Antibody replacements against a DUF2218 protein

The binder covers a largely helical surface of a DUF2218 domain-containing protein from Chloroflexota, where lysines and arginines lie among histidines and hydrophobic side chains. It is an antibody Fv, with heavy (HC) and light (LC) chains each numbered sequentially. All structures and binding outcomes here are computed, not measured.

Target: METNVLTAEATVATANASKIMKWLCGHFKMKVPAEYNDVSGHVNFPFGVCTMTATDTALLIRVQAPDAESFERVKLVVSDHLERFGRKEALTVVWQN

Starting binder: VH: DVQLQESGPGLVKPSQSLSLTCTVTGYSITSIGTYNWIRQFPGNKLEWMGYIYFEDMTNYNPSLKSRISITRDTSKNQFFLQLNSVTTEDTATYYCAISTTSSSYWGQGTLVTVSA VL: DIVLTQSPTIMSVSPGEKVTLTCSASSSVGYSEDYWYQQKPGSSPKVWIYSDDILASGVPARFSGSGSGTSYSLTISSMEAEDAASYFCLQESYDLWTFGGGTKLELK

Co-folded model of the target and the binder:
């Protein structure tokens, strides 16, 4: 029963992927466990996990959660913050399952 | 329409606790956003006090950290401010506010006077 | 700790004049997001400008914002009576909000 992990991915086109990822992870690290460097990030929310990879042209994002309520929550939290930090570039997140 | 309404005692004695309720309609407080308390002193200076985000995730102004608590009751769609050990310097208009990526909703404010 | 300085405290401007309000931060930090709020007597503050240059919904086109780093401004191309209000800058750094002291904008 406990192994039904839901996952989604998104690719956000930006030349500032590493900067935005570090802003996201730095923000979340104030409240939850997170580790990151210039190219990768990992955030452990109570309701799910977010991993990120920054390339020169995109921020690649993967989220996972153990149930549907948590899954919608982790997607919303990550997209809300990413779109806030990427406001000047008008970044949007589109999730693909 | 999103509406926020502050409520609570308008007069509090020094050394007691100030407790306020923000009642939210038209927006679920389980939705993404920060649920904030801001106060405005006589003379118009604004001070952000803190917010609650997710169930127990809070962030407080360092100047208030030892005296402040922000909580919520999702079944009533309300969030709360408690400020302990008040003095006359805590006399202000208190606002609740919701901040999202593109939106900002504020209550009308409630004056709290701290006086013997 | 970041201090936002708005000076002068009161500015008096004739109708039709160009107005520039400024806000200076005491230091530059990593992530920060800059805002302007308008407040009229008896009302709560309303966000006016996001991200130093994005007008909030319903804000007249005569308003604009600009700046970066430790200095940013709000400009009114031609002062109108309805623009008389107090204006506050705000800086958000990792979701910690710091308000400037405000400038009261009055008609002459």

Each round is compared with the parent, the best design so far. Binder residues are marked HC or LC; unmarked residues are the target's.

1. Could HC Thr58 to Ser with LC Tyr31 to Leu cost the binder some grip? Yes, the predicted grip loosens. In the parent, HC Thr58 hydrogen-bonds to Lys31 through the backbone, and LC Tyr31 rests against Trp23 and Phe85. The variant cannot be placed reliably, so its contacts are unknown.

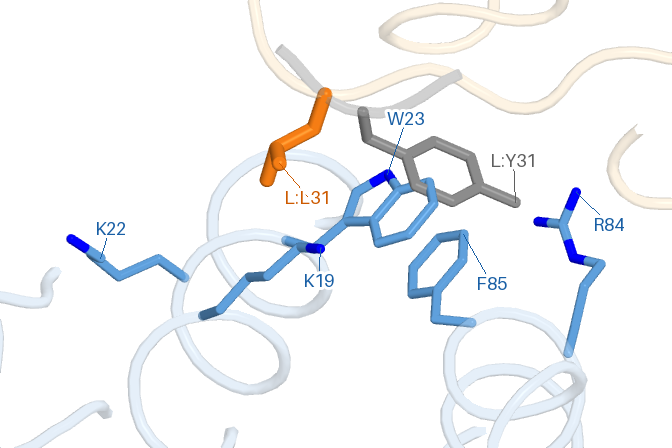
LC Tyr31 to Leu near Trp23 and Phe85, with the old side chain gray, the new one orange and target residues blue. Only one of the repeated predictions is pictured each time, with dashes for its possible hydrogen bonds; the text counts only contacts that most of the models share.

2. Do HC Tyr53 to Phe and LC Asp95 to His leave the target bound more firmly? No, less firmly, by prediction, and the pose is uncertain. HC Tyr53 loses the hydroxyl that can hydrogen-bond to His81, and LC Asp95 the carboxylate that can bond to His27. Either loss could matter.

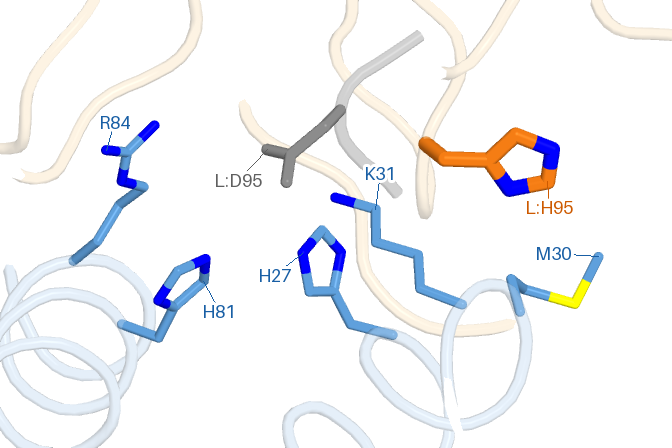
LC Asp95 to His near His27, Met30 and Lys31.

3. What is expected of LC Ser51 to Ile with LC Tyr94 to Arg? Binding is likely impaired, with no dependable pose. Isoleucine cannot copy serine's side-chain hydrogen bonding at Arg87, and arginine brings charge where tyrosine lay against His27 and Met30.

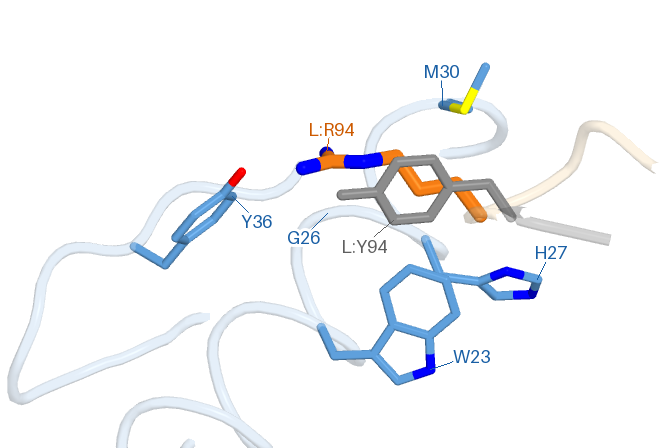
LC Tyr94 to Arg near Trp23, His27 and Met30.

4. Might LC Asp52 to Glu weaken the hold? No, the modelled hold stays about the same, and the parent stands. Both acids form a salt bridge with Lys88, whose flexible side chain probably accommodates the extra length.

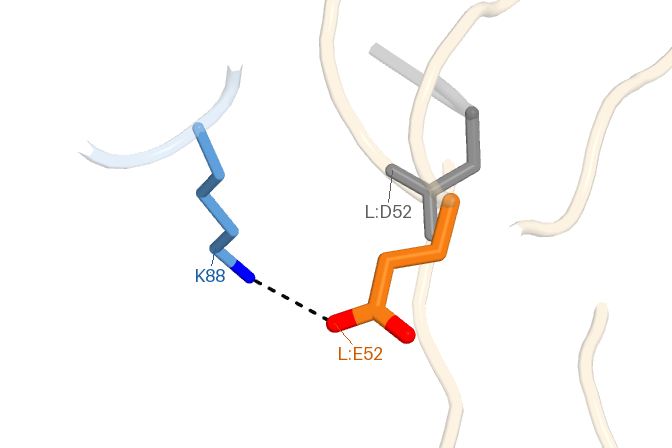
LC Asp52 to Glu beside Lys88.

5. Is the target held more firmly after HC Tyr53 to Asn and LC Asp95 to His? No, less firmly in the model, which leaves the pose unresolved. Asparagine is polar but lacks the ring that meets His81. Since round 2 shares the histidine replacement, that change could underlie both results.

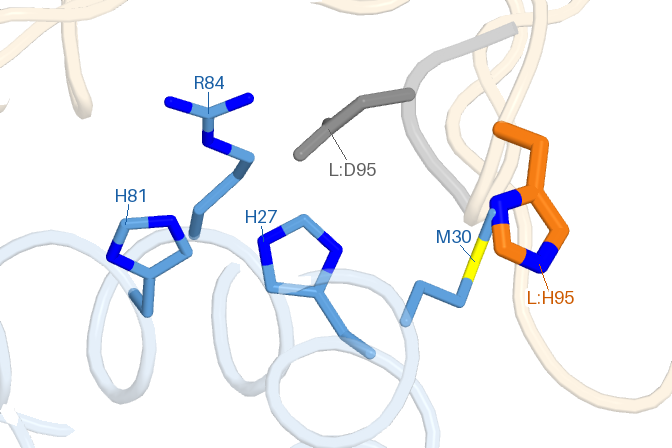
LC Asp95 to His, overlaid on the parent's pose, near His27 and Met30.

6. What should we expect from LC Tyr31 to Leu alone? Binding is likely impaired, and the placement is unreliable. This replacement is enough to do harm without its partner from round 1, suggesting that leucine cannot substitute for the broad ring against Trp23 and Phe85.

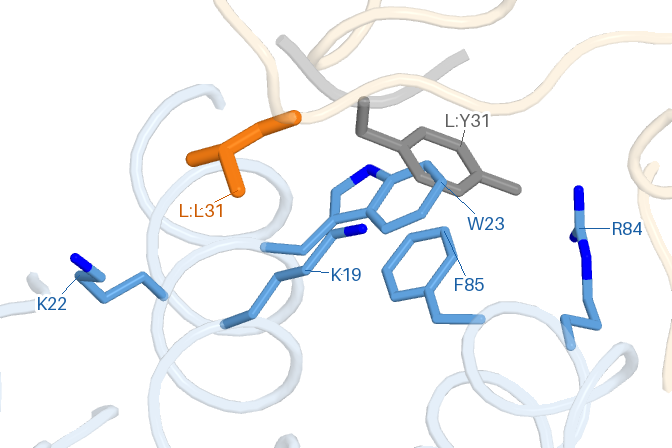
LC Tyr31 to Leu near Lys19, Trp23 and Phe85.

7. Could LC Ser51 to Trp with LC Tyr94 to Ala loosen the grip? Yes, it is predicted to loosen, and no trustworthy pose emerges. Tryptophan may crowd Arg87 and Lys88, while alanine offers little to cover His27 and Met30. Their effects cannot be separated.

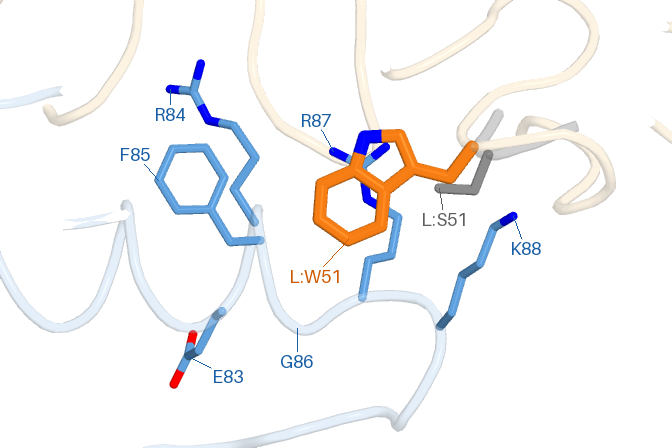
LC Ser51 to Trp, overlaid on the parent's pose, near Arg87 and Lys88.

8. Do HC Thr101 to Ser and LC Ile54 to Val secure the target more firmly? No, about as firmly, by computation, so the parent stays. Serine keeps the Arg84 contact and backbone bond to Arg87 but drops the hydrogen bond to Asp80. Valine slips off Arg87, while LC Tyr50 meets it, perhaps compensating.

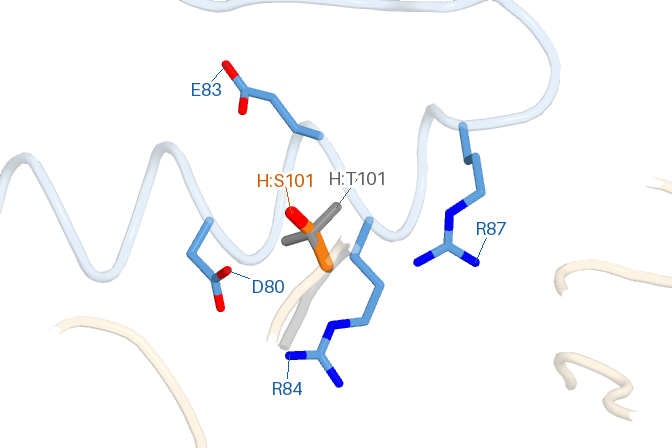
HC Thr101 to Ser near Asp80, Arg84 and Arg87.

9. What is the forecast for LC Gly30 to Glu? Binding likely improves, and this becomes the parent. Glycine grazed Trp23, and glutamate makes no lasting contact, so direct contacts do not explain the gain. The loop may settle differently: LC Tyr31 trades Phe85 for Lys19, and LC Glu33 now leans on Trp23.

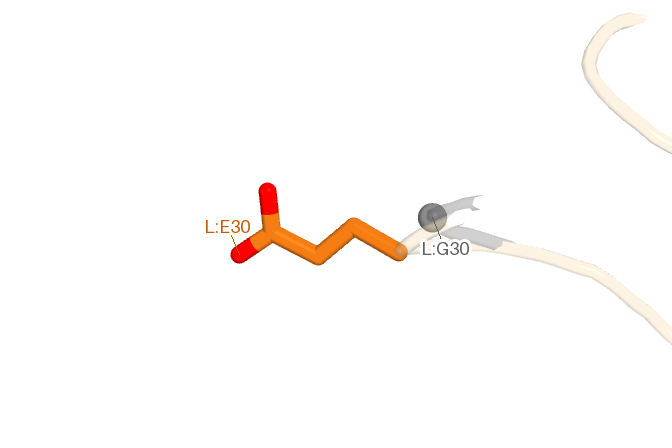
LC Gly30 to Glu, with no target residue close enough to draw.

10. Might LC Tyr50 to Phe with LC Asp95 to Tyr cost some grip? Yes, the computed grip loosens, leaving the pose in doubt. The first replacement removes a framework hydroxyl beside Arg87. The second puts a bulky ring where a small acid hydrogen-bonded to His27, plausibly the greater disturbance.

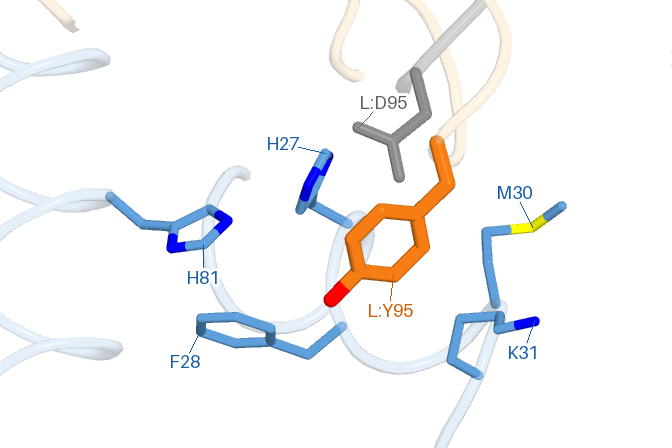
LC Asp95 to Tyr near His27, Met30 and Lys31.

11. Do HC Thr34 to Tyr and LC Tyr94 to Leu bind the target more firmly? Yes, far more firmly in the prediction, and both carry forward. HC Thr34 had no stable contact, whereas tyrosine reaches His27 and His81, hydrogen-bonding to both and resting on His81. LC Leu94 keeps the Gly26 contact but gives up Trp23. Nearby, LC Leu96 meets Met30 and LC Asp95 loses its bond to His27. Bridging the histidines is an attractive explanation, though this round cannot apportion credit.

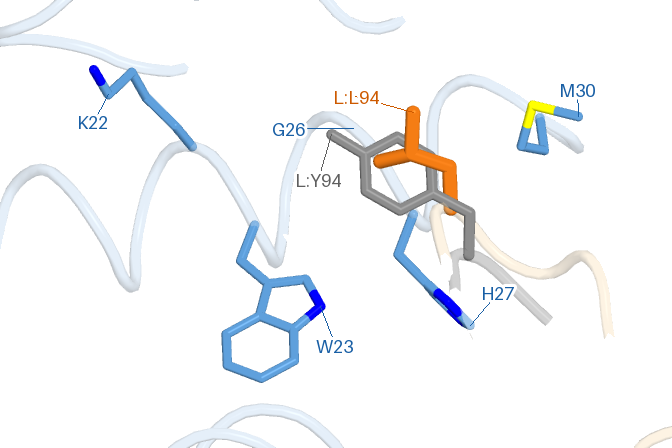
LC Tyr94 to Leu near Trp23, Gly26 and His27.

12. What is expected from HC Tyr53 to Ile with LC Asp95 to Gly? Binding is likely much impaired, and the complex has no reliable arrangement. The pair removes a ring lying on Val77 and His81, along with an acid that touches His27 and Met30 and now salt-bridges Lys31. Glycine may also slacken the loop.

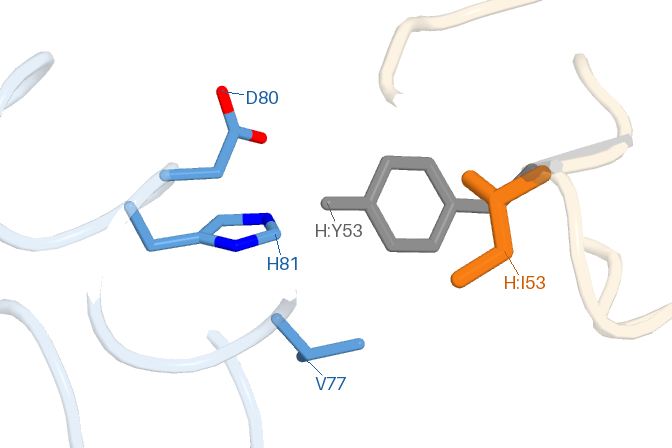
HC Tyr53 to Ile, overlaid on the parent's pose, near Val77, Asp80 and His81.

13. Could HC Tyr34 to Thr with LC Asp52 to Ser weaken the hold? Yes, the predicted hold weakens. Threonine leaves both histidines and merely brushes Arg84, while serine forfeits the Lys88 salt bridge. The binder shifts, and new contacts, including a backbone bond from HC Ser99 to Arg84, apparently fall short of compensating.

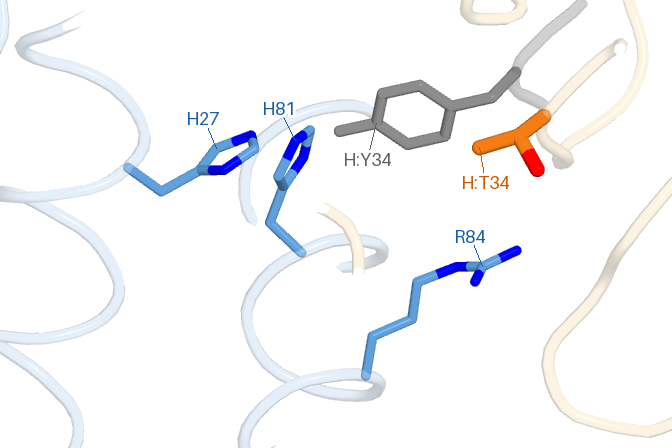
HC Tyr34 to Thr near His27, His81 and Arg84.

14. Does HC Tyr34 to Gln leave the target more firmly bound? No, far less firmly, as modelled. Glutamine hydrogen-bonds to Arg84 instead of the histidines, and LC Leu96 loses Met30, though LC Asp95 regains its bond to His27. This lone replacement shows that the tyrosine matters, probably because its rigid ring both covers His81 and positions the hydroxyl.

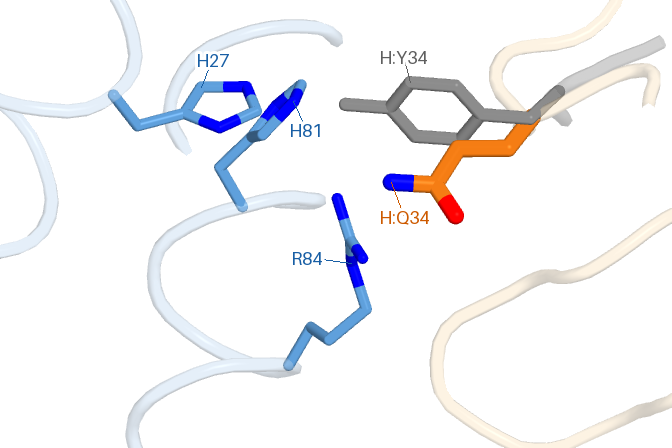
HC Tyr34 to Gln near His27, His81 and Arg84.

15. What is the outlook for HC Met57 to Leu with LC Glu33 to Ile? Binding likely improves, and both enter the parent. HC Leu57 keeps Lys31 and exchanges Phe47 for Val32 and Pro46. LC Ile33 surrenders salt bridges to Arg84 and Arg87 but nestles against Trp23 and Phe85, while LC Leu94 also reaches Trp23. Better hydrophobic fit may outweigh the lost charge pairs, although neither replacement is tested alone.

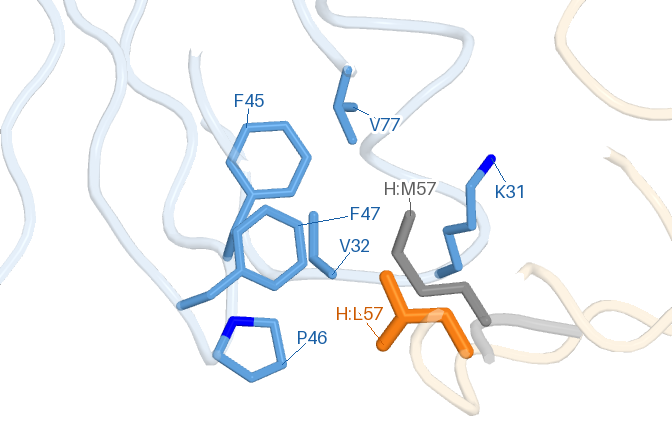
HC Met57 to Leu near Lys31, Val32, Pro46 and Phe47.

16. Might HC Asp56 to Glu with LC Ile54 to Val cost some grip? Yes, the computed grip loosens. Neither acid engages the target steadily, and the shorter valine only skims Arg87. LC Leu94 also loses Trp23, and LC Asp95 a backbone bond to His27. Valine was tolerated in round 8's pair, so the cause is unclear.

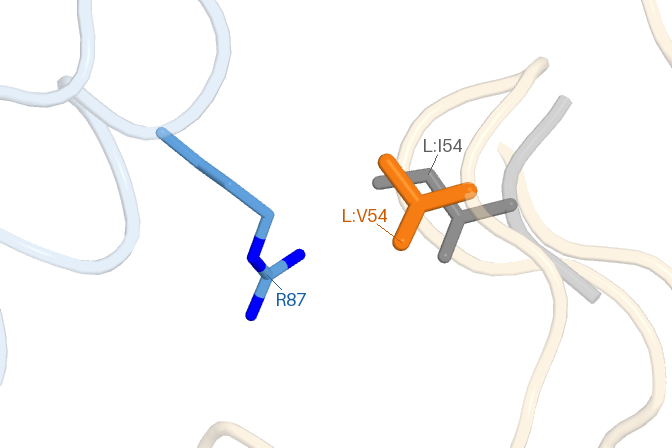
LC Ile54 to Val beside Arg87.

17. Do HC Thr101 to Ser and LC Tyr31 to Pro hold the target more firmly? No, less firmly, by prediction. Serine retains Asp80, Arg84 and Arg87. Proline keeps Trp23 but swaps Lys19 for Phe85, and HC Leu57 loses Val32 and Pro46. Given rounds 6 and 8, losing the tyrosine is the likelier cause.

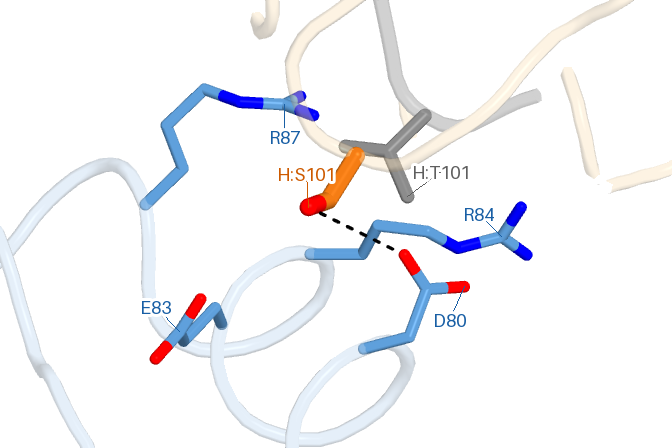
HC Thr101 to Ser near Asp80, Arg84 and Arg87.

The best design comes from round 15 and is predicted to bind far better than the start, with a confidently modelled interface. It carries HC Tyr34 and HC Leu57, with LC Glu30, LC Ile33 and LC Leu94.

Final binder: VH: DVQLQESGPGLVKPSQSLSLTCTVTGYSITSIGYYNWIRQFPGNKLEWMGYIYFEDLTNYNPSLKSRISITRDTSKNQFFLQLNSVTTEDTATYYCAISTTSSSYWGQGTLVTVSA VL: DIVLTQSPTIMSVSPGEKVTLTCSASSSVEYSIDYWYQQKPGSSPKVWIYSDDILASGVPARFSGSGSGTSYSLTISSMEAEDAASYFCLQESLDLWTFGGGTKLELK

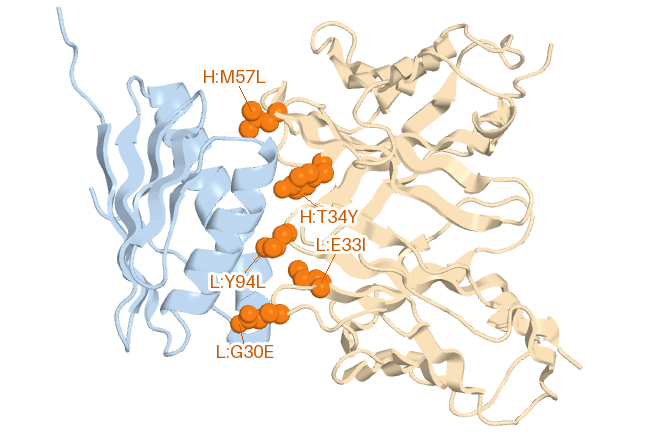
The final complex, with the target pale blue, the binder pale orange and side chains that differ from the start as orange spheres.

The predictions favor tyrosine at HC 34, bridging His27 and His81, and at LC 31, against Lys19 and Trp23. They also favor LC Glu30, for unclear reasons. Evidence from paired replacements supports aliphatic side chains at LC 33 and LC 94 around Trp23, and at HC 57 beside Val32 and Pro46.

The target's basic residues are met by acids: HC Glu55 at Arg73, LC Glu92 at Arg84, LC Asp95 at Lys31, and either aspartate or glutamate at LC 52 for Lys88. Yet the best design gives up LC Glu33's salt bridges, so not every charge pair appears necessary.

The predictions argue most clearly against glutamine at HC 34 and leucine at LC 31. They also discourage disturbing HC Tyr53 on Val77 and His81, removing LC Asp95, or enlarging LC Ser51 beside Arg87, though those changes are seen only in pairs with uncertain poses.